The target was a beta-lactamase repressor from Eubacteriales, possibly a single domain of it: MKKIPKSELLVMNFIWDKGIDKIPAREVANYMENSHGWTKGTTGKVLSRLSDKGFLEFEKDGRNTIYTIKVKHEEYLKFETKDFLELIHKNSIHSFISSLGCENEMSDDDIKELEQWLKKMK

The starting design was a 65-residue minibinder: SLLTNLQAAMDDLEDLIAAMRAERARLSPGDRFDRALVSEKIQITQELHGLLAGIRARQEEREAQ

The two are predicted to dock like this:
Amino acid sequence: MKKIPKSELLVMNFIWDKGIDKIPAREVANYMENSHGWTKGTTGKVLSRLSDKGFLEFEKDGRNTIYTIKVKHEEYLKFETKDFLELIHKNSIHSFISSLGCENEMSDDDIKELEQWLKKMK
Amino acid sequence: SLLTNLQAAMDDLEDLIAAMRAERARLSPGDRFDRALVSEKIQITQELHGLLAGIRARQEEREAQ
């Protein structure tokens, strides 16, 4: 899964807020025009990029384009949270403790508390 | 020292929390999912800050005794 830019997140936030599995492209375009002044072309390009990234799946229903949600909001929230944790502690609790410059100064109980907290976040 | 390094890390986490709170304040109330994401990041950062504060307090007690 890839982190998405603000423009794509705006579209996904609307779609996730609807709480439905499928949404017509026309409905997204109408919302984005009314809320952010986007042209239908701009919204279409953003929807296409979201489909290329696997967030949505494109299908045609006659003349209409329908998008199916492939990445739920909860899944993206977990992904962003995990990415944020990796930034904070450089991929491991051992790396974080080493960056404090104090591996031999911390008690085993304190180290264990940090390790347990990290496991809980996974 | 451990105390100095813990305080520096906690100060950095406090700055990060303040920045994330400012970011959240700029989001409209209708940006519920964006606000939830930032709030989750703030909570996780606060939890880590609390763990470091506990470690710092225990080390302060050991050095005072």
């Amino acid at each position: 899964m890839k982190k998405i830019p603000k423009s794509e997140l705006l579209v996904m936030n609307f779609i996730w807020d609807k709480g439905i599995d499928k949404i017509p492209a026309r409905e997204v375009a109408n919302y984005m025009e009314n809320s952010h002044g986007w042209t239908k072309g701009t919204t279409g390009k953003v929807l296409s990029r979201l489909s290329d990234k696997g967030f949505l799946e494109f299908e045609k229903d006659g003349r209409n384009t329908i998008y199916t949600i492939k990445v739920k909001h909860e899944e993206y929230l977990k992904f962003e949270t995990k990415d944020f944790l990796e930034l904070i502690h450089k991929n491991s609790i051992h790396s974080f403790i080493s960056s404090l410059g104090c591996e031999n100064e911390m008690s085993d109980d304190d180290i264990k508390e940090l390790e347990q907290w990290l496991k809980k976040m996974k | 020292s451990l105390l100095t390094n813990l305080q520096a890390a906690m100060d950095d986490l406090e700055d990060l929390i303040a920045a994330m709170r400012a970011e959240r304040a700029r989001l409209s109330p209708g940006d519920r999912f964006d606000r939830a994401l930032v709030s989750e990041k703030i909570q996780i950062t606060q939890e880590l800050h609390g763990l470091l504060a506990g470690i710092r307090a225990r080390q302060e007690e050991r050095e005072a005794q």

The site was largely helical. At one end, target Lys6, Leu9, Asn13, Trp16 and Asp17 met the beginning of the binder's second helix. That helix continued past target Leu77, Glu80 and Phe84, then along Phe96, Leu114 and Trp117 to the acidic pair Asp110 and Glu113. The binder's first helix touched target Phe84 and the stretch from Leu100 to Met106.

All structures and binding outcomes here were computed, and none is an experimental finding. Each candidate was made from the running best and compared with it.

## Candidate 1

I55T + R58Q was predicted to be severely damaging. In the second helix, Ile55 had rested against target Met106, Asp110 and Leu114, while Arg58 formed salt bridges with Asp110 and Glu113. The candidate could not be placed reliably, perhaps because it gave up both nonpolar surface and a complementary charge.

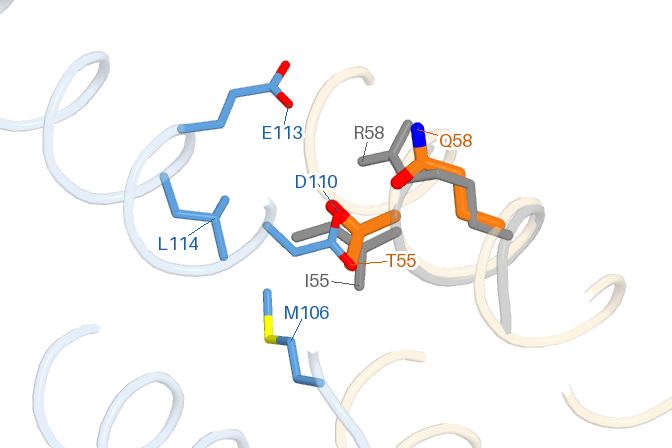
I55T + R58Q near target Met106, Asp110, Glu113 and Leu114, with old side chains gray, new ones orange and target residues blue. The close-ups each come from a single predicted structure, whose polar contacts are dashed; the text counts only contacts that most of the models share.

## Candidate 2

D34L + E40R was predicted to boost binding and became the running best. Early in the second helix, Leu34 traded aspartate's salt bridge to target Lys6 and hydrogen bond to Asn13 for packing against Leu9 and Leu10. Position 40 only grazed the target before and after. Covering the leucines plausibly helped, although neither substitution was tested alone.

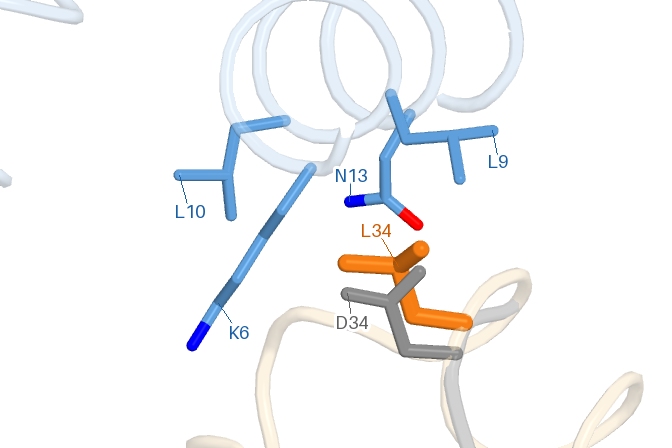
D34L with target Lys6, Leu9, Leu10 and Asn13.

## Candidate 3

L37F outperformed the running best in silico and was carried forward. One helical turn beyond position 34, leucine had lain against target Glu80; phenylalanine instead reached Leu9, Trp16, Tyr76 and Leu77. Binder Phe33 gave up the latter two and gained Asp17. The ring apparently fitted this hydrophobic cluster better than leucine did.

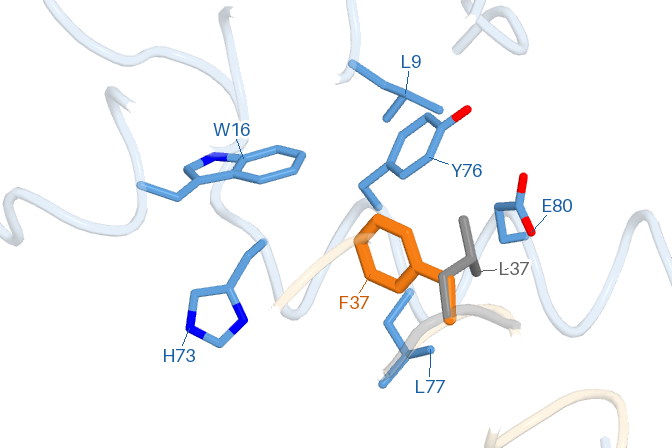
L37F with target Leu9, Trp16, His73, Tyr76, Leu77 and Glu80.

## Candidate 4

The calculation strongly disfavored F37W + K41H. Trp37 left the hydrophobic cluster for target Glu80, and His41 kept lysine's contact with Phe84 but lost its salt bridge to Glu80. Backbone hydrogen bonds from binder residues 30, 32 and 33 to target Asn13 also disappeared. An oversized ring, the lost charge or both could have been responsible.

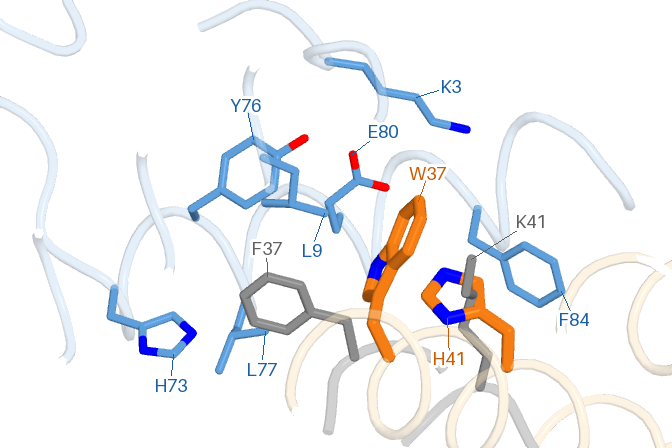
F37W + K41H with target Leu9, Tyr76, Leu77, Glu80 and Phe84.

## Candidate 5

R40H + L48Y was predicted to diminish binding. Midway along the second helix, His40 retained target Leu77 and added a hydrogen bond to Thr81. Tyr48 kept Trp117 but exchanged Ile93 for Ile88, His89, Phe96 and Leu114. These richer contacts did not explain the setback, though burying a hydroxyl among nonpolar residues can be costly.

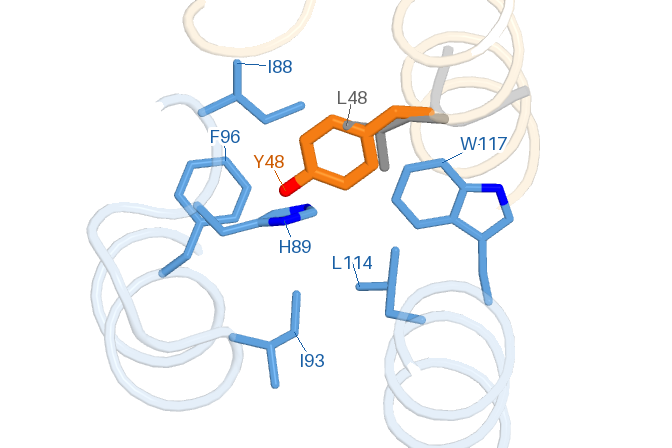
L48Y with target Ile88, His89, Ile93, Phe96, Leu114 and Trp117.

## Candidate 6

L34N + I55V underperformed badly in silico. Polar Asn34 merely brushed target Leu9 and Asn13, where leucine had packed against both and Leu10, and the nearby backbone bonds to Asn13 vanished. The shorter Val55 touched target Met106 in place of Leu114. Reduced hydrophobic coverage at either end of the helix probably contributed.

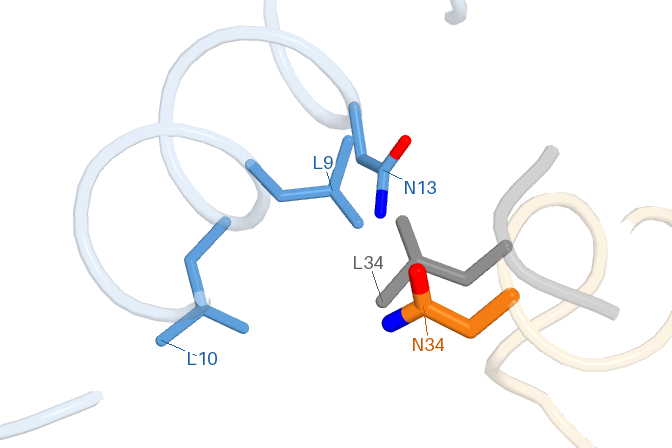
L34N with target Leu9, Leu10 and Asn13.

## Candidate 7

F37L + L52A was predicted to diminish binding sharply. Leu37 touched target Leu77 and Glu80, surrendering the ring's contacts with Leu9, Trp16 and Tyr76. Farther along the helix, Ala52 still met target Phe96, with less surface to offer. The result agreed with the earlier preference for Phe37, though the alanine may have added to the loss.

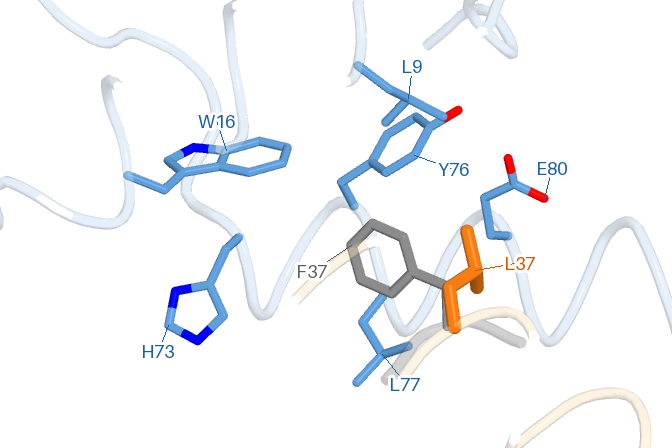
F37L with target Leu9, Trp16, Tyr76, Leu77 and Glu80.

## Candidate 8

L51Y + R58K was heavily disfavored by the calculation. Late in the second helix, Tyr51 retained target Glu113 and Trp117 but lost Leu114. Lys58 preserved arginine's salt bridges to Asp110 and Glu113. Poorer packing at 51 was a possible cause, but the contacts hardly accounted for so large a decline.

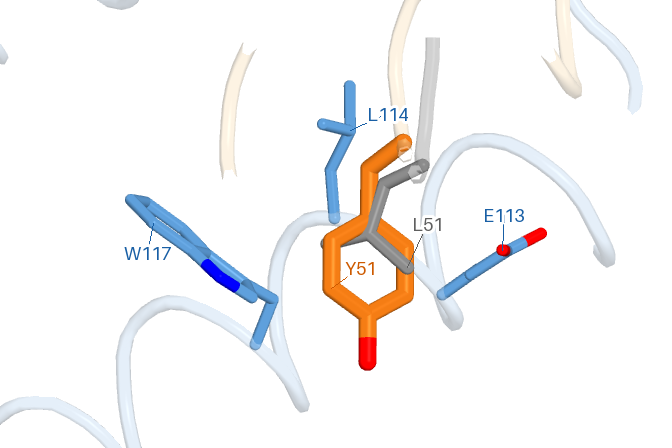
L51Y with target Glu113, Leu114 and Trp117.

## Candidate 9

D31T was predicted to be tolerated, with essentially no change, and was not retained. In the loop between the binder's helices, both side chains only skimmed target Leu10 and Asn13, so the acid seemed to contribute little.

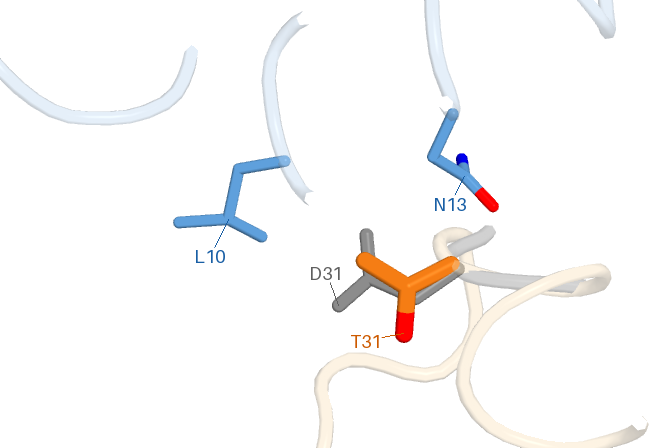
D31T with target Leu10 and Asn13.

## Candidate 10

R32L + F33L was predicted to be highly damaging. At the start of the second helix, Arg32 had formed a salt bridge with target Asp17 and a backbone bond to Asn13; Leu32 made no lasting contact. Leu33 kept target Asn13, Trp16 and His73 but lost Asp17. Binder Gly30 and Leu34 also lost contacts with Asn13, suggesting that this whole end had loosened.

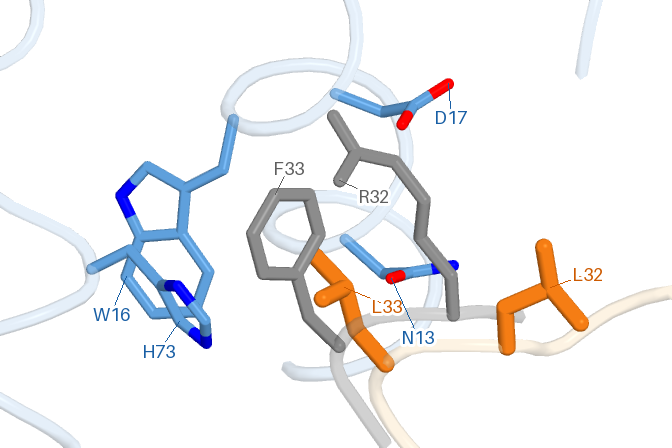
R32L + F33L with target Asn13, Trp16, Asp17 and His73.

## Candidate 11

In silico, L2Y + L16V + F33T fell far below the running best. In the first helix, Leu2 had met target Glu105 and Met106, and Leu16 had met Phe84. Binder Phe33 had covered target Asn13, Trp16, Asp17 and His73. With these separate patches altered together, no dependable binding arrangement emerged and no single cause could be assigned.

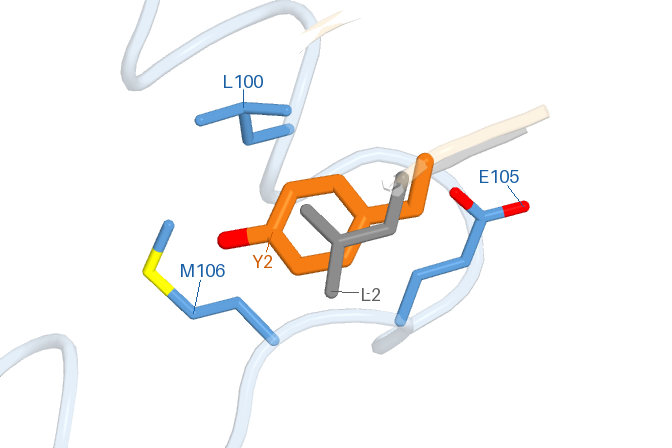
L2Y, overlaid on the earlier design's pose, with target Leu100, Glu105 and Met106.

## Candidate 12

G30A was neutral in the calculation, and glycine stayed. This loop position hydrogen-bonded to target Asn13 through its backbone in both designs, an interaction that apparently had room for an added methyl group.

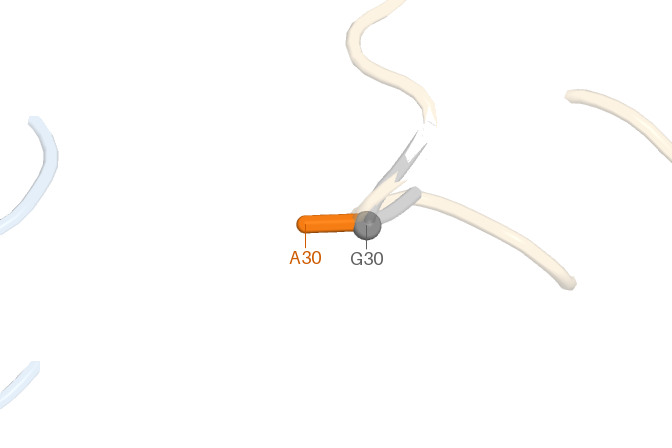
G30A, with no target residue close enough to be drawn.

## Candidate 13

The calculation weighed heavily against L6Y + K41E. Leu6, in the first helix, had leaned on target Phe96, while Lys41 had paired with Glu80 and packed against Phe84. The candidate's position on the target was uncertain. Placing an acid opposite Glu80 would be expected to cause repulsion, though the bulkier Tyr6 could also have interfered.

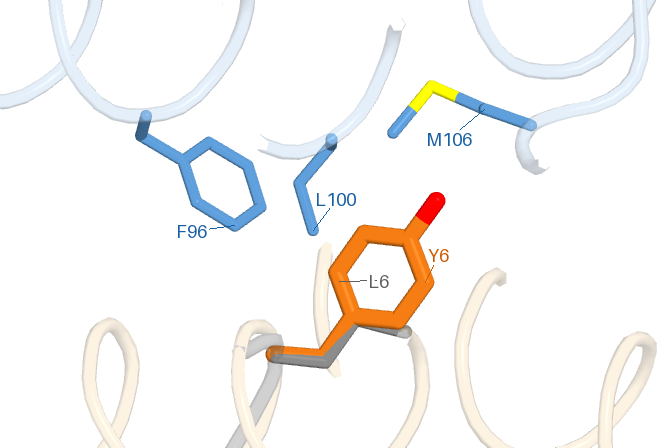
L6Y, overlaid on the earlier design's pose, with target Phe96, Leu100 and Met106.

## Candidate 14

R32T was predicted to diminish binding. Threonine kept the backbone bond to target Asn13 but lost both the packing and the salt bridge with Asp17. This lone substitution suggested that arginine's reach and charge mattered in their own right.

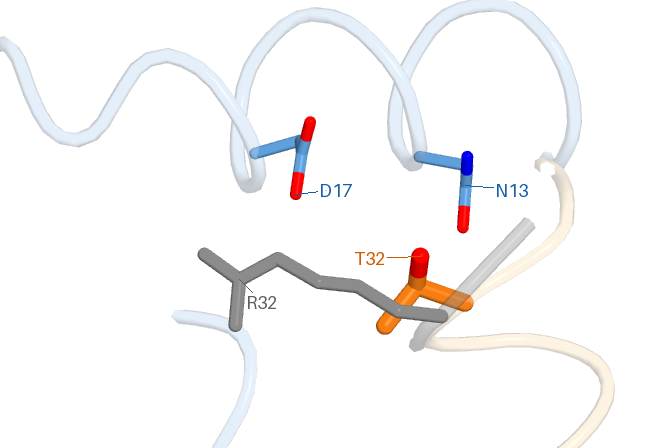
R32T with target Asn13 and Asp17.

## Candidate 15

L27E + F33M underperformed by a wide margin in silico. In the loop, Glu27 turned a glancing contact with target Lys6 into a salt bridge, and binder Asp31 gained a hydrogen bond to target His36. However, Met33 lost target Trp16 and Asp17, and the backbone bonds from 30, 32 and 33 to Asn13 disappeared. A flexible chain may have braced this region less well than a ring.

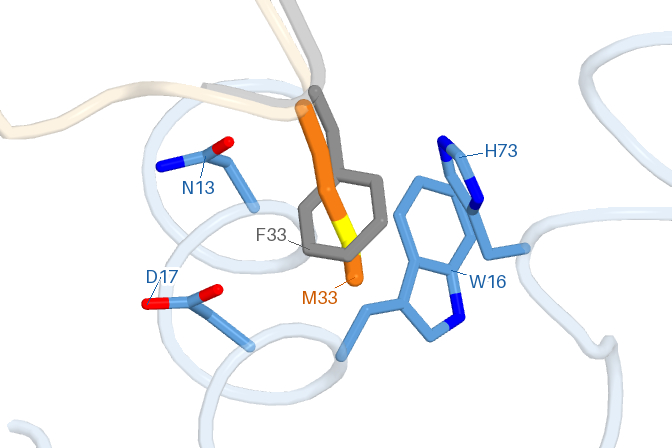
F33M with target Asn13, Trp16, Asp17 and His73.

## Candidate 16

G30Y + D31F + K41R was disfavored by the calculation. Tyr30 kept the loop's backbone bond to target Asn13, and Phe31 settled against Leu10, Asn13 and His36. Arg41 preserved lysine's contacts with target Glu80 and Phe84 but lay near the like-charged Lys3. The contacts gave no clear explanation for the decline.

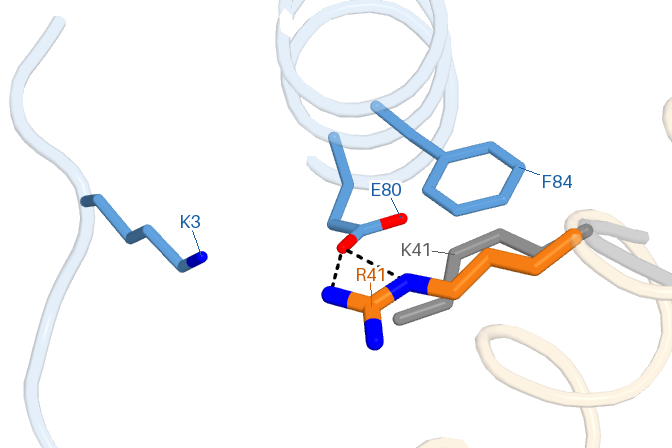
K41R with target Lys3, Glu80 and Phe84.

## Candidate 17

N5P + F33Y was predicted to be advantageous and became the running best. In the first helix, position 5 moved from target Leu100 to Phe96, while binder Ala9 and Asp12 gained target Ile93 and Ser92, respectively. Tyr33 kept all of phenylalanine's contacts. Better seating of the first helix was a plausible reason, but the two effects were not separated.

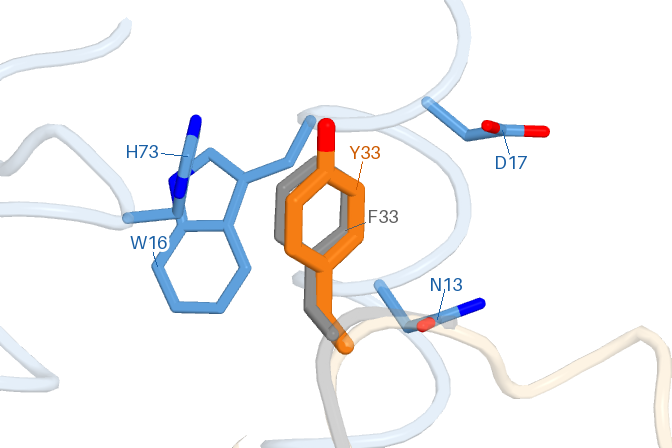
F33Y with target Asn13, Trp16, Asp17 and His73.

## Candidate 18

The calculation favored L27H + L52F + Q59E, and all three were kept. In the loop, His27 packed against target Lys6. In the second helix, Phe52 firmed up leucine's marginal contacts with target Phe96 and Leu114, while position 59 lost its faint touch on Glu105 and Met106. The first helix gained contacts with target Leu100 and Phe96 while losing others with Phe84, Ser92 and Ile93. Fuller packing around Phe96 may have helped, though no substitution was isolated.

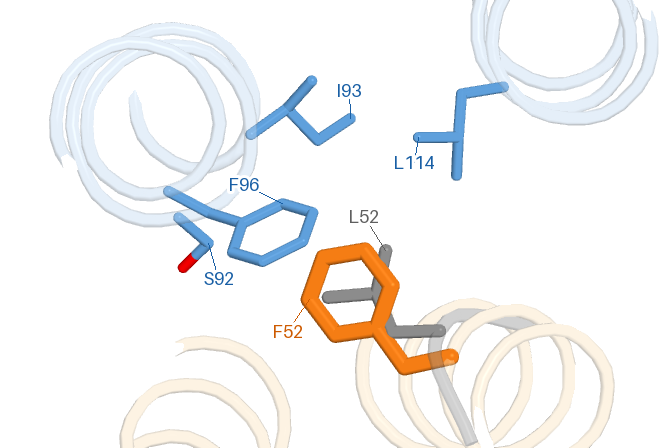
L52F with target Ser92, Ile93, Phe96 and Leu114.

## Candidate 19

K41Q was predicted to be severely damaging. Lys41 had packed against target Phe84 and paired with Glu80, despite the nearby positive charge of Lys3. With neutral glutamine, no trustworthy complex was obtained, suggesting that this mid-helix salt bridge was an important anchor.

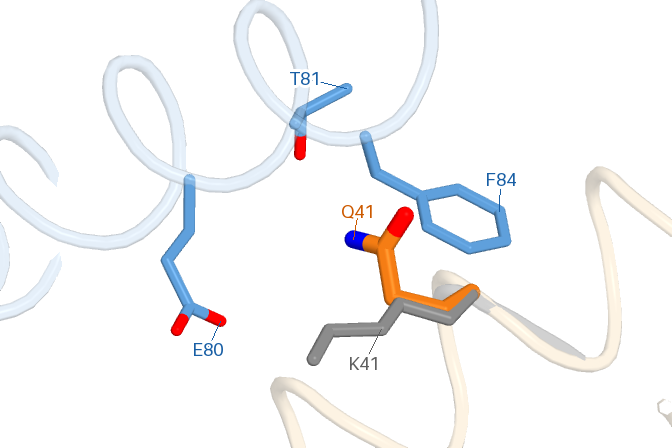
K41Q, overlaid on the earlier design's pose, with target Glu80, Thr81 and Phe84.

## What the target favored

The overall best was candidate 18, carrying N5P + L27H + F33Y + D34L + L37F + E40R + L52F + Q59E. It had a confidently modelled interface and far outperformed the starting design in silico.

Its sequence was: SLLTPLQAAMDDLEDLIAAMRAERARHSPGDRYLRAFVSRKIQITQELHGLFAGIRAREEEREAQ

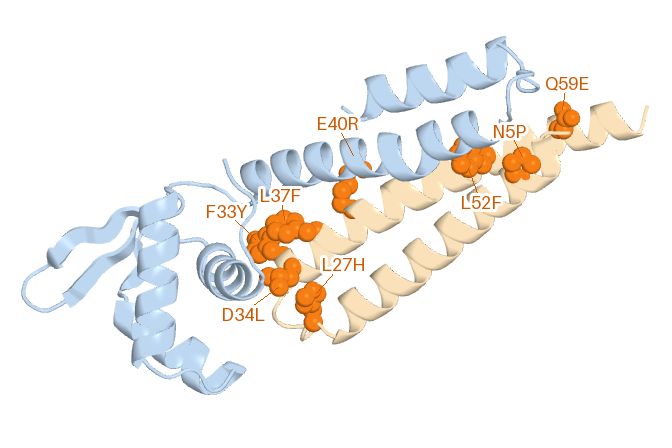
The final complex, with the target pale blue, the binder pale orange and side chains that differ from the start as orange spheres.

The predictions favored a long helix combining hydrophobic packing with well-placed positive charges. Single substitutions gave the firmest evidence: phenylalanine at binder position 37 for target Leu9, Trp16, Tyr76 and Leu77, arginine at 32 for Asp17, and lysine at 41 for Glu80.

Combined substitutions pointed to phenylalanine or tyrosine at 33 against target Trp16, leucine at 34 against Leu9 and Leu10, and phenylalanine at 52 against Phe96. The best design also kept aliphatic side chains at 44, 48, 51 and 55 along target Trp117 and Leu114, with Arg58 opposite Asp110 and Glu113. Loop positions 30 and 31 tolerated small changes.

The calculations argued against removing the charge at 32 or 41. Less directly, they disfavored losing the ring at 33, shrinking 55, placing tryptophan at 37 or tyrosine at 48 or 51, and disturbing the backbone hydrogen bonds to target Asn13. Additional contacts alone did not ensure better predicted binding.